Replacements in a minibinder against a PilN domain-containing protein

The starting design was a 73-residue minibinder against a PilN domain-containing protein from Hyphomicrobiales. All structures and binding outcomes here were computed, not measured.

Target sequence: GGQGGGLVAALERRKREVPATVLVLEALSQVLPDDTYVTELQMEGDRVEVAGVSREAAALVRLLEQSRQFAEATFVAPTTRAAGEAGERFHISARILLPMEVAR

Starting design: QPLPPTFSFKPESERQARFFRKLFKVFREADSVEEAKERLRELAKDDPEYREMVEQFMKSMENFEEEFEAYYQ

Backbone model:
């Protein structure tokens, strides 16, 4: 019986929650347009850095900032033309607004 | 003092980069975390290198969750 087990119930809820890394990956896949693909991902605390190739890399910061899931998006390096590709390489940092900050 | 949680995937080969693109596609198309994990395991069945990358990715996710709980409790 789990009577009066507030701590036990919280631990069980936590084990069933979607992992934070999955939430970020899903959020990025929803926010980033189809002509954009990600080649590198790094998360530290509540920040994510993403690198990849896009045909419209200049628009990506605006898309991230307009999303519900990210804020404070910025290019951390100049975009460059990808060799042999019809797109631009980008490297963006953004703050994660997903429930991982409100996880308790 | 605890360190902030970290997670990183930075491919060092074209094969790793291709794997990461497939991984992103799985998460875009799956309807649930459980479906995404199943699709990743199917991706890994026929290619030992992808199997290793899927296993490391899953382990990295678990490690991030453990570090996250320690840091943000």
């Amino acid at each position: 019986g789990g009577q009066g087990g507030g701590l036990v119930a919280a631990l069980e809820r936590r084990k069933r929650e979607v992992p934070a890394t999955v939430l970020v990956l899903e959020a990025l896949s929803q926010v980033l347009p189809d002509d954009t693909y990600v080649t590198e991902l790094q998360m530290e605390g509540d920040r994510v850095e993403v690198a990849g190739v896009s045909r419209e890399a200049a628009a990506l910061v605006r898309l991230l900032e307009q999303s519900r899931q990210f804020a404070e998006a910025t290019f951390v390096a100049p975009t460059t033309r990808a060799a042999g590709e019809a797109g631009e390489r980008f490297h963006i940092s953004a703050r994660i607004l997903l429930p991982m900050e409100v996880a308790r | 003092q605890p360190l902030p949680p970290t997670f990183s995937f930075k491919p060092e080969s074209e094969r790793q980069a291709r794997f990461f693109r497939k991984l992103f596609k799985v998460f875009r198309e799956a309807d649930s975390v459980e479906e995404a994990k199943e699709r990743l395991r199917e991706l890994a069945k026929d290619d030992p290198e992808y199997r290793e990358m899927v296993e490391q990715f899953m382990k990295s996710m678990e490690n991030f969750e453990e570090e996250f709980e320690a840091y943000y409790q």

In the model, the binder's strand paired with a target strand, F7 and F9 forming backbone hydrogen bonds with target M43 and L41. Binder helix 1 laid F20, F24 and F27 across a surface including target V22, L25 and V38, while helix 3 covered target P19, A20 and T21. Each candidate was made from the baseline, the best design so far, and compared with it. All replacements were in the binder.

Candidate 1 was P5H/E69L. Loop residue P5 touched target G45 and shared a backbone hydrogen bond with it; E69, in helix 3, had no lasting contact. The calculation strongly disfavored the pair. No reliable pose emerged, and neither replacement could be blamed alone.

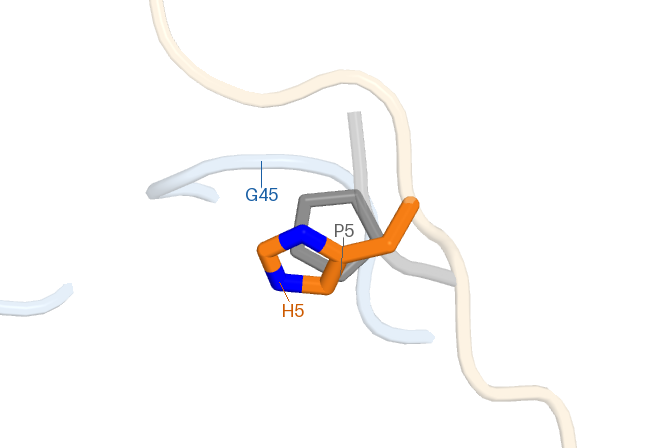
P5H beside target G45, with the old side chain gray, the new one orange and the target blue. These views use one predicted model apiece and draw its polar contacts as dashes; a bond that most other predictions lack is treated as absent in the text.

Candidate 2 was R28Y. In helix 1, R28 touched target S29, hydrogen-bonded to the target L32 backbone and formed a salt bridge with target D34. The variant was predicted to bind more weakly. Tyrosine kept only the S29 contact, suggesting that its neutral ring offered nothing in exchange for the lost polar interactions.

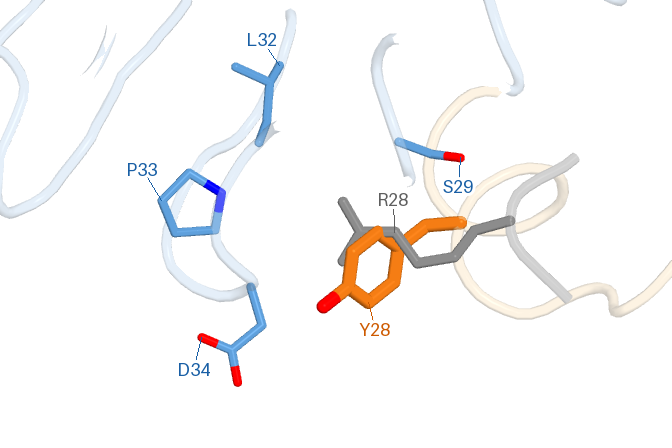
R28Y with target S29, L32, P33 and D34.

Candidate 3, P4K/R28W, changed the same arginine along with loop residue P4, which rested on target E44. It was predicted to destabilize the complex greatly. Its placement was uncertain, though tryptophan could not have kept the salt bridge.

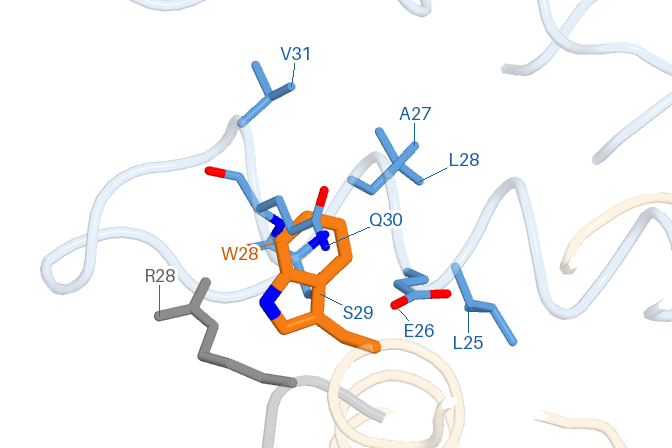
R28W overlaid on the baseline pose, near target L25, E26, S29 and Q30.

Candidate 4 was F9N, at the strand position whose backbone bonded to target L41. The calculation disfavored it and gave no dependable pose. Asparagine can make the same backbone bond, so the ring may have mattered by holding the strand in shape.

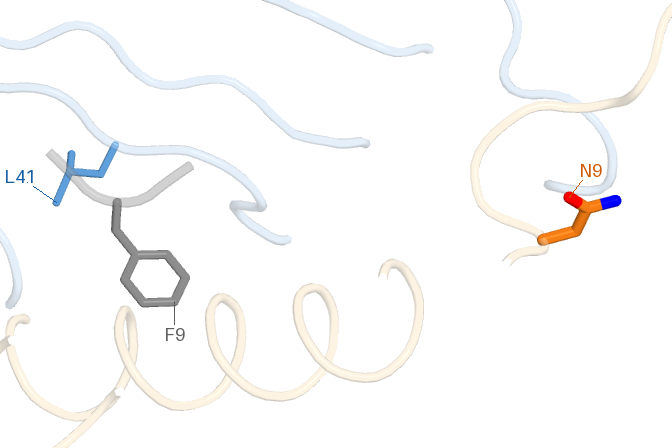
F9N overlaid on the baseline pose, beside target L41.

Candidate 5, F64L, replaced a helix 3 ring lying against target A20, T21, M43 and M100. Weaker binding was predicted. The new contacts were unresolved, but leucine may have been too small to fill this largely nonpolar patch.

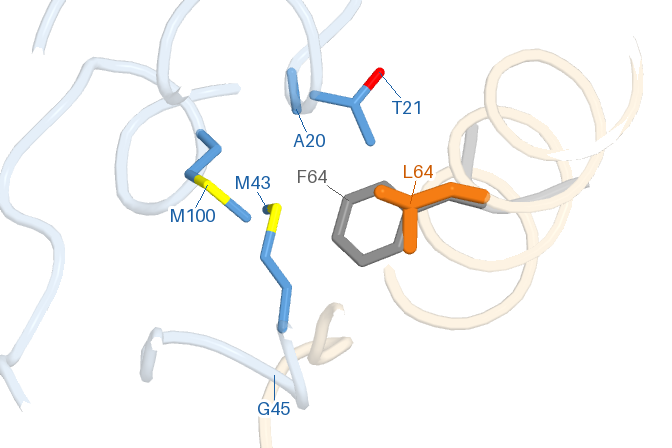
F64L overlaid on the baseline pose, near target A20, T21, M43 and M100.

Candidate 6 was F24I/R28Y/F64Y/Y72R. Besides R28 and F64, it changed F24 in helix 1, which contacted target L25, L28, S29 and V38, and Y72 in helix 3, which grazed target G45 and D46. It was strongly disfavored by the calculation and could not be placed reliably. Only R28Y had already been unfavorable alone.

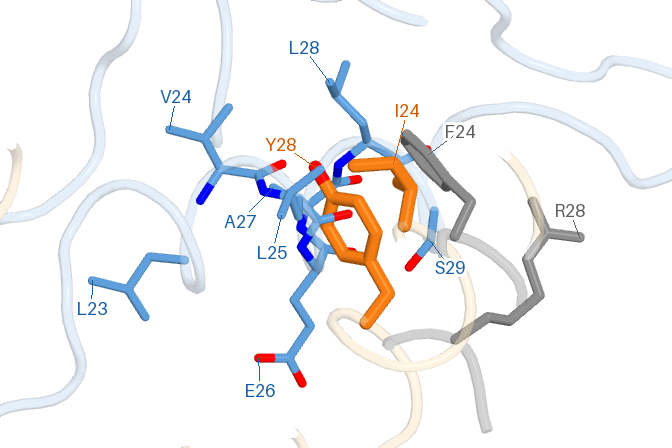
R28Y and F24I overlaid on the baseline pose, near target L25, L28 and S29.

Candidate 7 was P4R/S8L/F24S/F27Y. Alongside P4 and F24, it altered strand residue S8, which brushed target L41 and Q42, and helix 1 residue F27, which sat on target V22 and L25. Binding was predicted to be much weaker, with no settled pose. Serine at position 24 may have removed needed nonpolar surface, although its effect was not isolated.

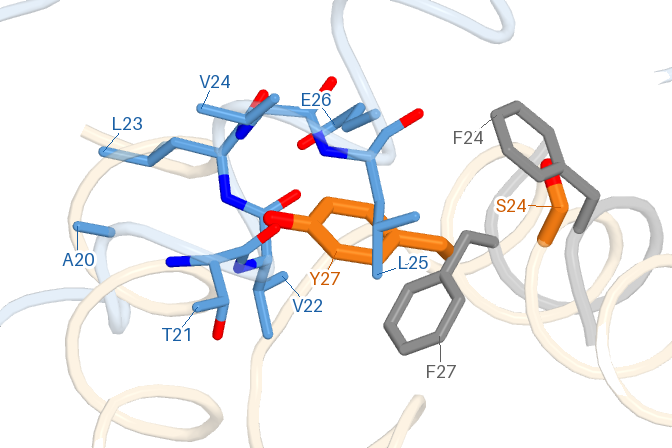
F24S and F27Y overlaid on the baseline pose, near target V22 and L25.

Candidate 8, T6I/F24W, enlarged the ring at position 24 and replaced a strand threonine touching target E44. The pair was predicted to destabilize the complex. Tryptophan might have crowded the target helix, but there was no trustworthy pose to show this.

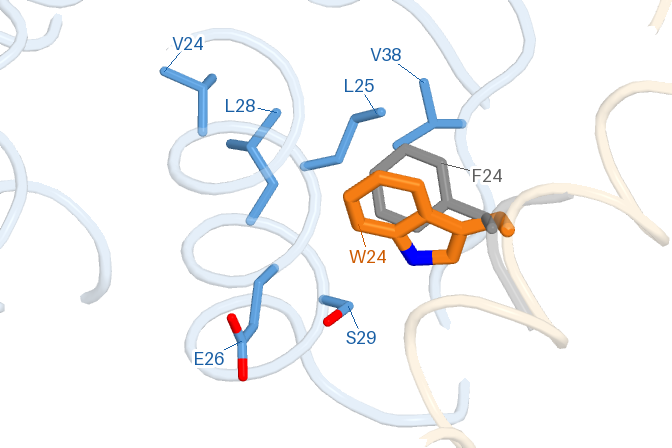
F24W overlaid on the baseline pose, near target L25, L28, S29 and V38.

Candidate 9 was P11A, in the loop after the strand, where proline leaned on target T39 and E40. It was predicted to bind more tightly and replaced the starting design as the baseline. A11 still touched target T39 and gained a backbone hydrogen bond with it. Alanine has the amide hydrogen that proline lacks, which probably let the strand pairing extend.

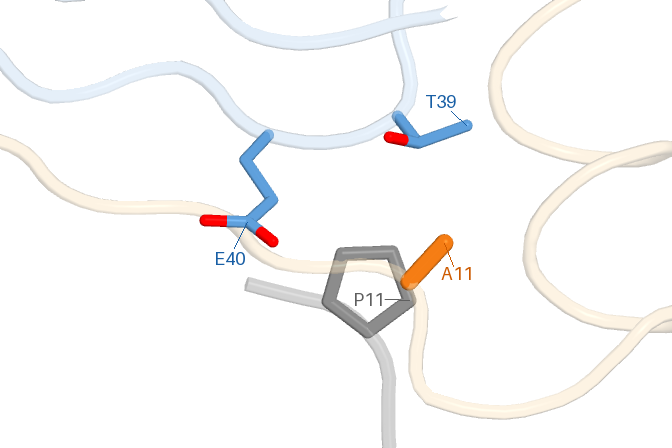
P11A with target T39 and E40.

Candidate 10 was E69D/Y72R, near the end of helix 3. E69 had no persistent partner, and Y72 skimmed target G45, D46 and M100. The calculation disfavored the pair. Neither new residue held a contact, while binder M61 and E65 gained contacts with target T21, so the contacts did not explain the result.

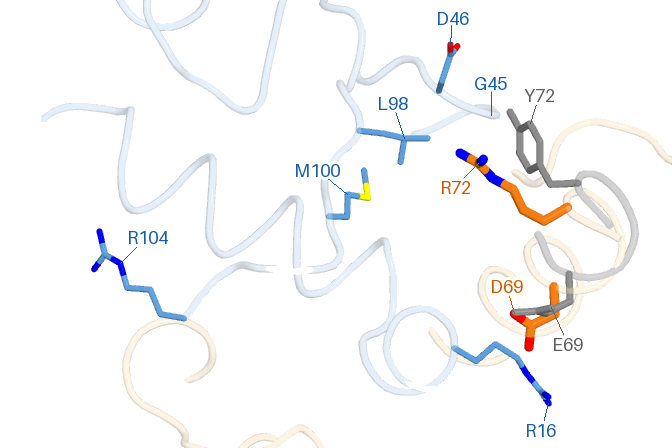
Y72R and E69D with target R16, G45, D46 and M100.

Candidate 11 was R28A/N63K. In this baseline, R28 touched only target S29, without its earlier salt bridge, and N63 in helix 3 had no regular contact. The calculation favored the pair, and both were carried forward. A28 lightly touched target E26 and S29, K63 found no partner, and binder F20 and F24 lost some packing. These contacts offered no clear explanation, though an arginine without its polar partners may have been cheap to lose.

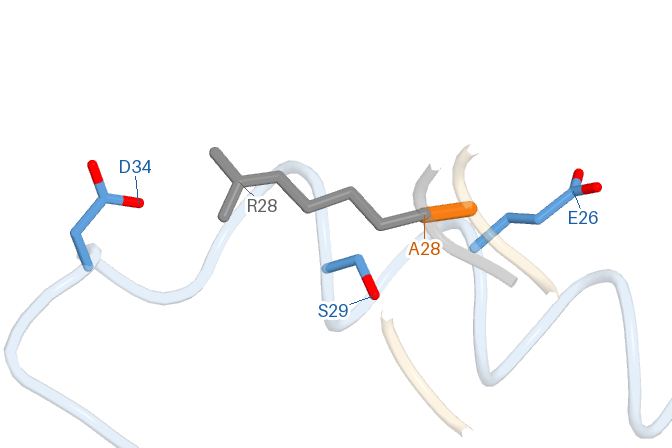
R28A with target E26, S29 and D34.

Candidate 12, F20L, changed a helix 1 residue resting on target V38 and T39. It was predicted to stabilize the complex and became the baseline. L20 kept the V38 contact, and binder R21 left target Y37 to hydrogen-bond with the backbone of target L32 and P33. The smaller side chain perhaps let the helix settle differently. That apparently outweighed some lost packing at binder F7 and F64, and the approach of binder E14 to the like-charged target E85.

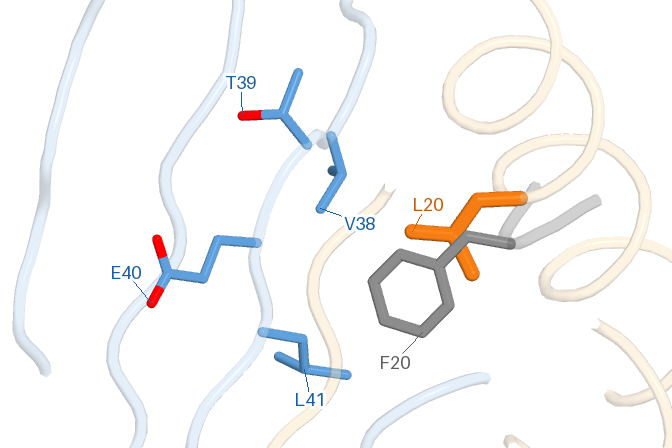
F20L with target V38, T39, E40 and L41.

Candidate 13 was F9D/M61I/E69D/Y72V. F9 paired with target L41; in helix 3, M61 lay on target T21, E69 grazed target R14 and Y72 had no stable contact. Much weaker binding was predicted, and the pose was unresolved. Aspartate, a poor strand former, may have unsettled position 9, consistent with F9N, but the other replacements could also have contributed.

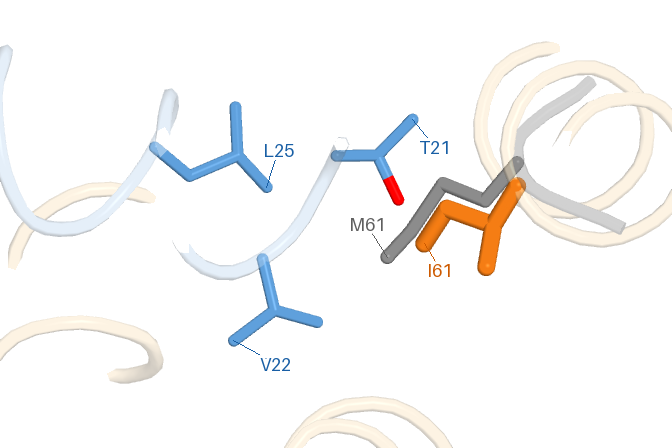
M61I overlaid on the baseline pose, near target T21, V22 and L25.

Candidate 14 was L20V/L23R/V33E/F64R. In helix 1, L20 met target V38 and L23 brushed target L25; V33 in helix 2 touched target P19, and F64 covered target T21 and M43. The calculation strongly disfavored the set and found no convincing pose. Putting charges on nonpolar contact surfaces was a plausible cause.

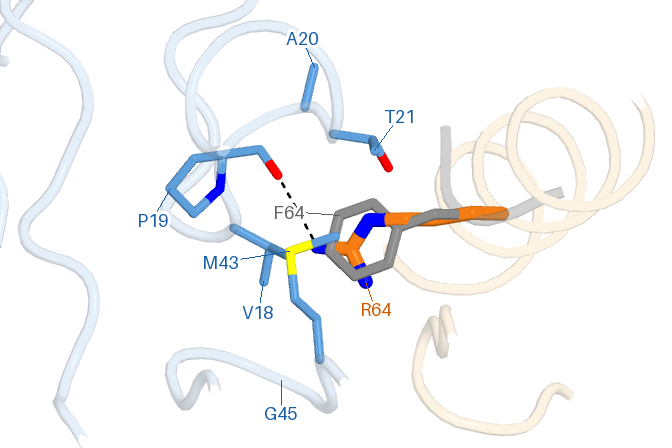
F64R with target P19, A20, T21 and M43.

Candidate 15 was E65Q. This helix 3 glutamate touched target P19 and hydrogen-bonded to the target A20 backbone. The variant was predicted to bind more weakly. Glutamine kept both contacts, so the difference may have been charge: a carboxylate suits the exposed amide groups at the start of a helix, where target A20 lay.

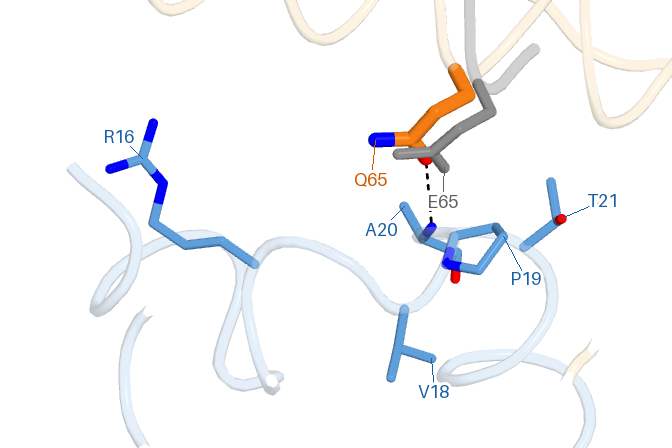
E65Q with target R16, P19, A20 and T21.

Candidate 16, F7V, changed a strand residue that lay against target L41 and M43. It was predicted to destabilize the complex severely. Valine kept the backbone bond and packing with target M43 but no longer reached L41, while binder S8 gained contact with target Q42. Strand pairing apparently could not compensate for losing the ring's nonpolar coverage.

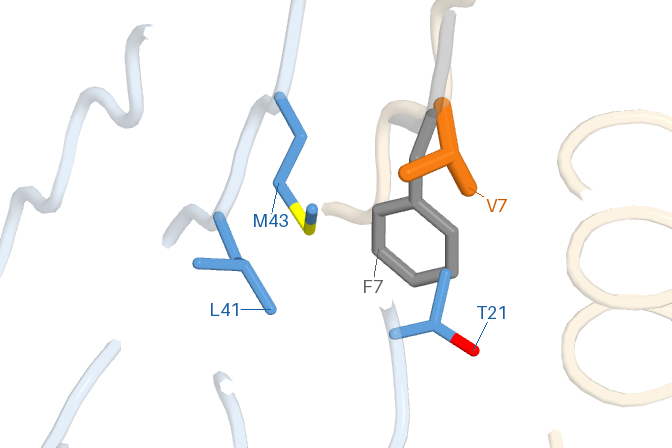
F7V with target T21, L41 and M43.

Candidate 17 was S8Y/A17G/F24I/A28E. S8 skimmed target L41 and Q42. In helix 1, A17 touched target T39, F24 contacted target L25, L28, V38 and L41, and A28 met target E26. The calculation favored the set, which became the baseline. Y8 lay across target E40 and Q42, hydrogen-bonding to E40, and G17 made a backbone hydrogen bond with target V38. I24 touched target S29 and V38, while E28 hydrogen-bonded to target S29 and touched Q30. Binder R21 traded a hydrogen bond to the target T36 backbone for one to target S29, and binder F57 reached target L41. Smaller residues at 17 and 24 may have let the helix sit closer, but no single replacement could be credited.

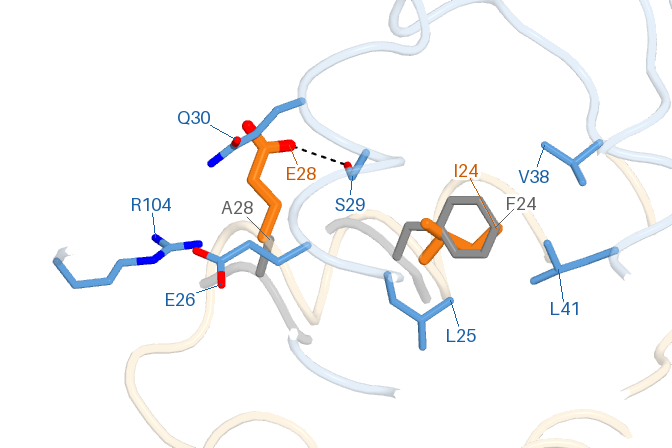
F24I and A28E with target L25, S29, Q30 and V38.

Candidate 17 was the best design overall, carrying S8Y/P11A/A17G/F20L/F24I/R28E/N63K. It was predicted to bind far more tightly than the start, and its interface was modelled with confidence.

Final design: QPLPPTFYFKAESERQGRFLRKLIKVFEEADSVEEAKERLRELAKDDPEYREMVEQFMKSMEKFEEEFEAYYQ

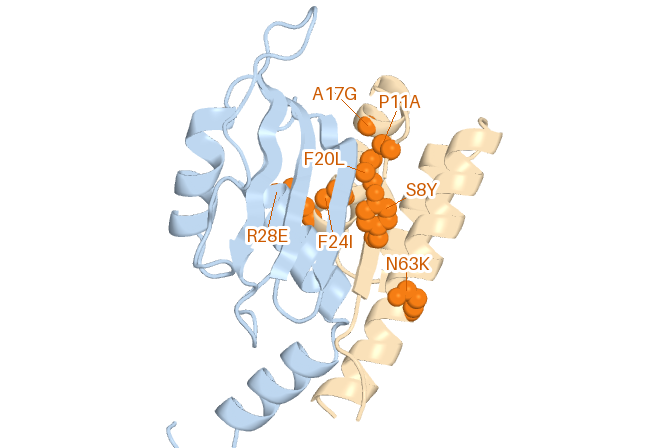
The final complex, with the target pale blue, the binder pale orange and side chains that differ from the start as orange spheres.

The predictions favored a binder strand paired along target T39 to G45, with phenylalanine at binder positions 7 and 9 and a free backbone amide at 11. In binder helix 3, they favored the F64 ring over target T21 and M43, and a negative charge at 65 beside target A20. In helix 1, leucine was preferred to phenylalanine at 20, against target V38. Binder Y8, G17, I24 and E28 were favored as a group, in a model where binder R21 and K25 formed salt bridges with target D34.

The predictions argued against shrinking binder F7 or F64, making position 9 polar, neutralizing E65, or placing an aromatic ring at 28. On the weaker evidence of combined replacements, they also argued against charges on the nonpolar contact face and against serine or tryptophan at 24.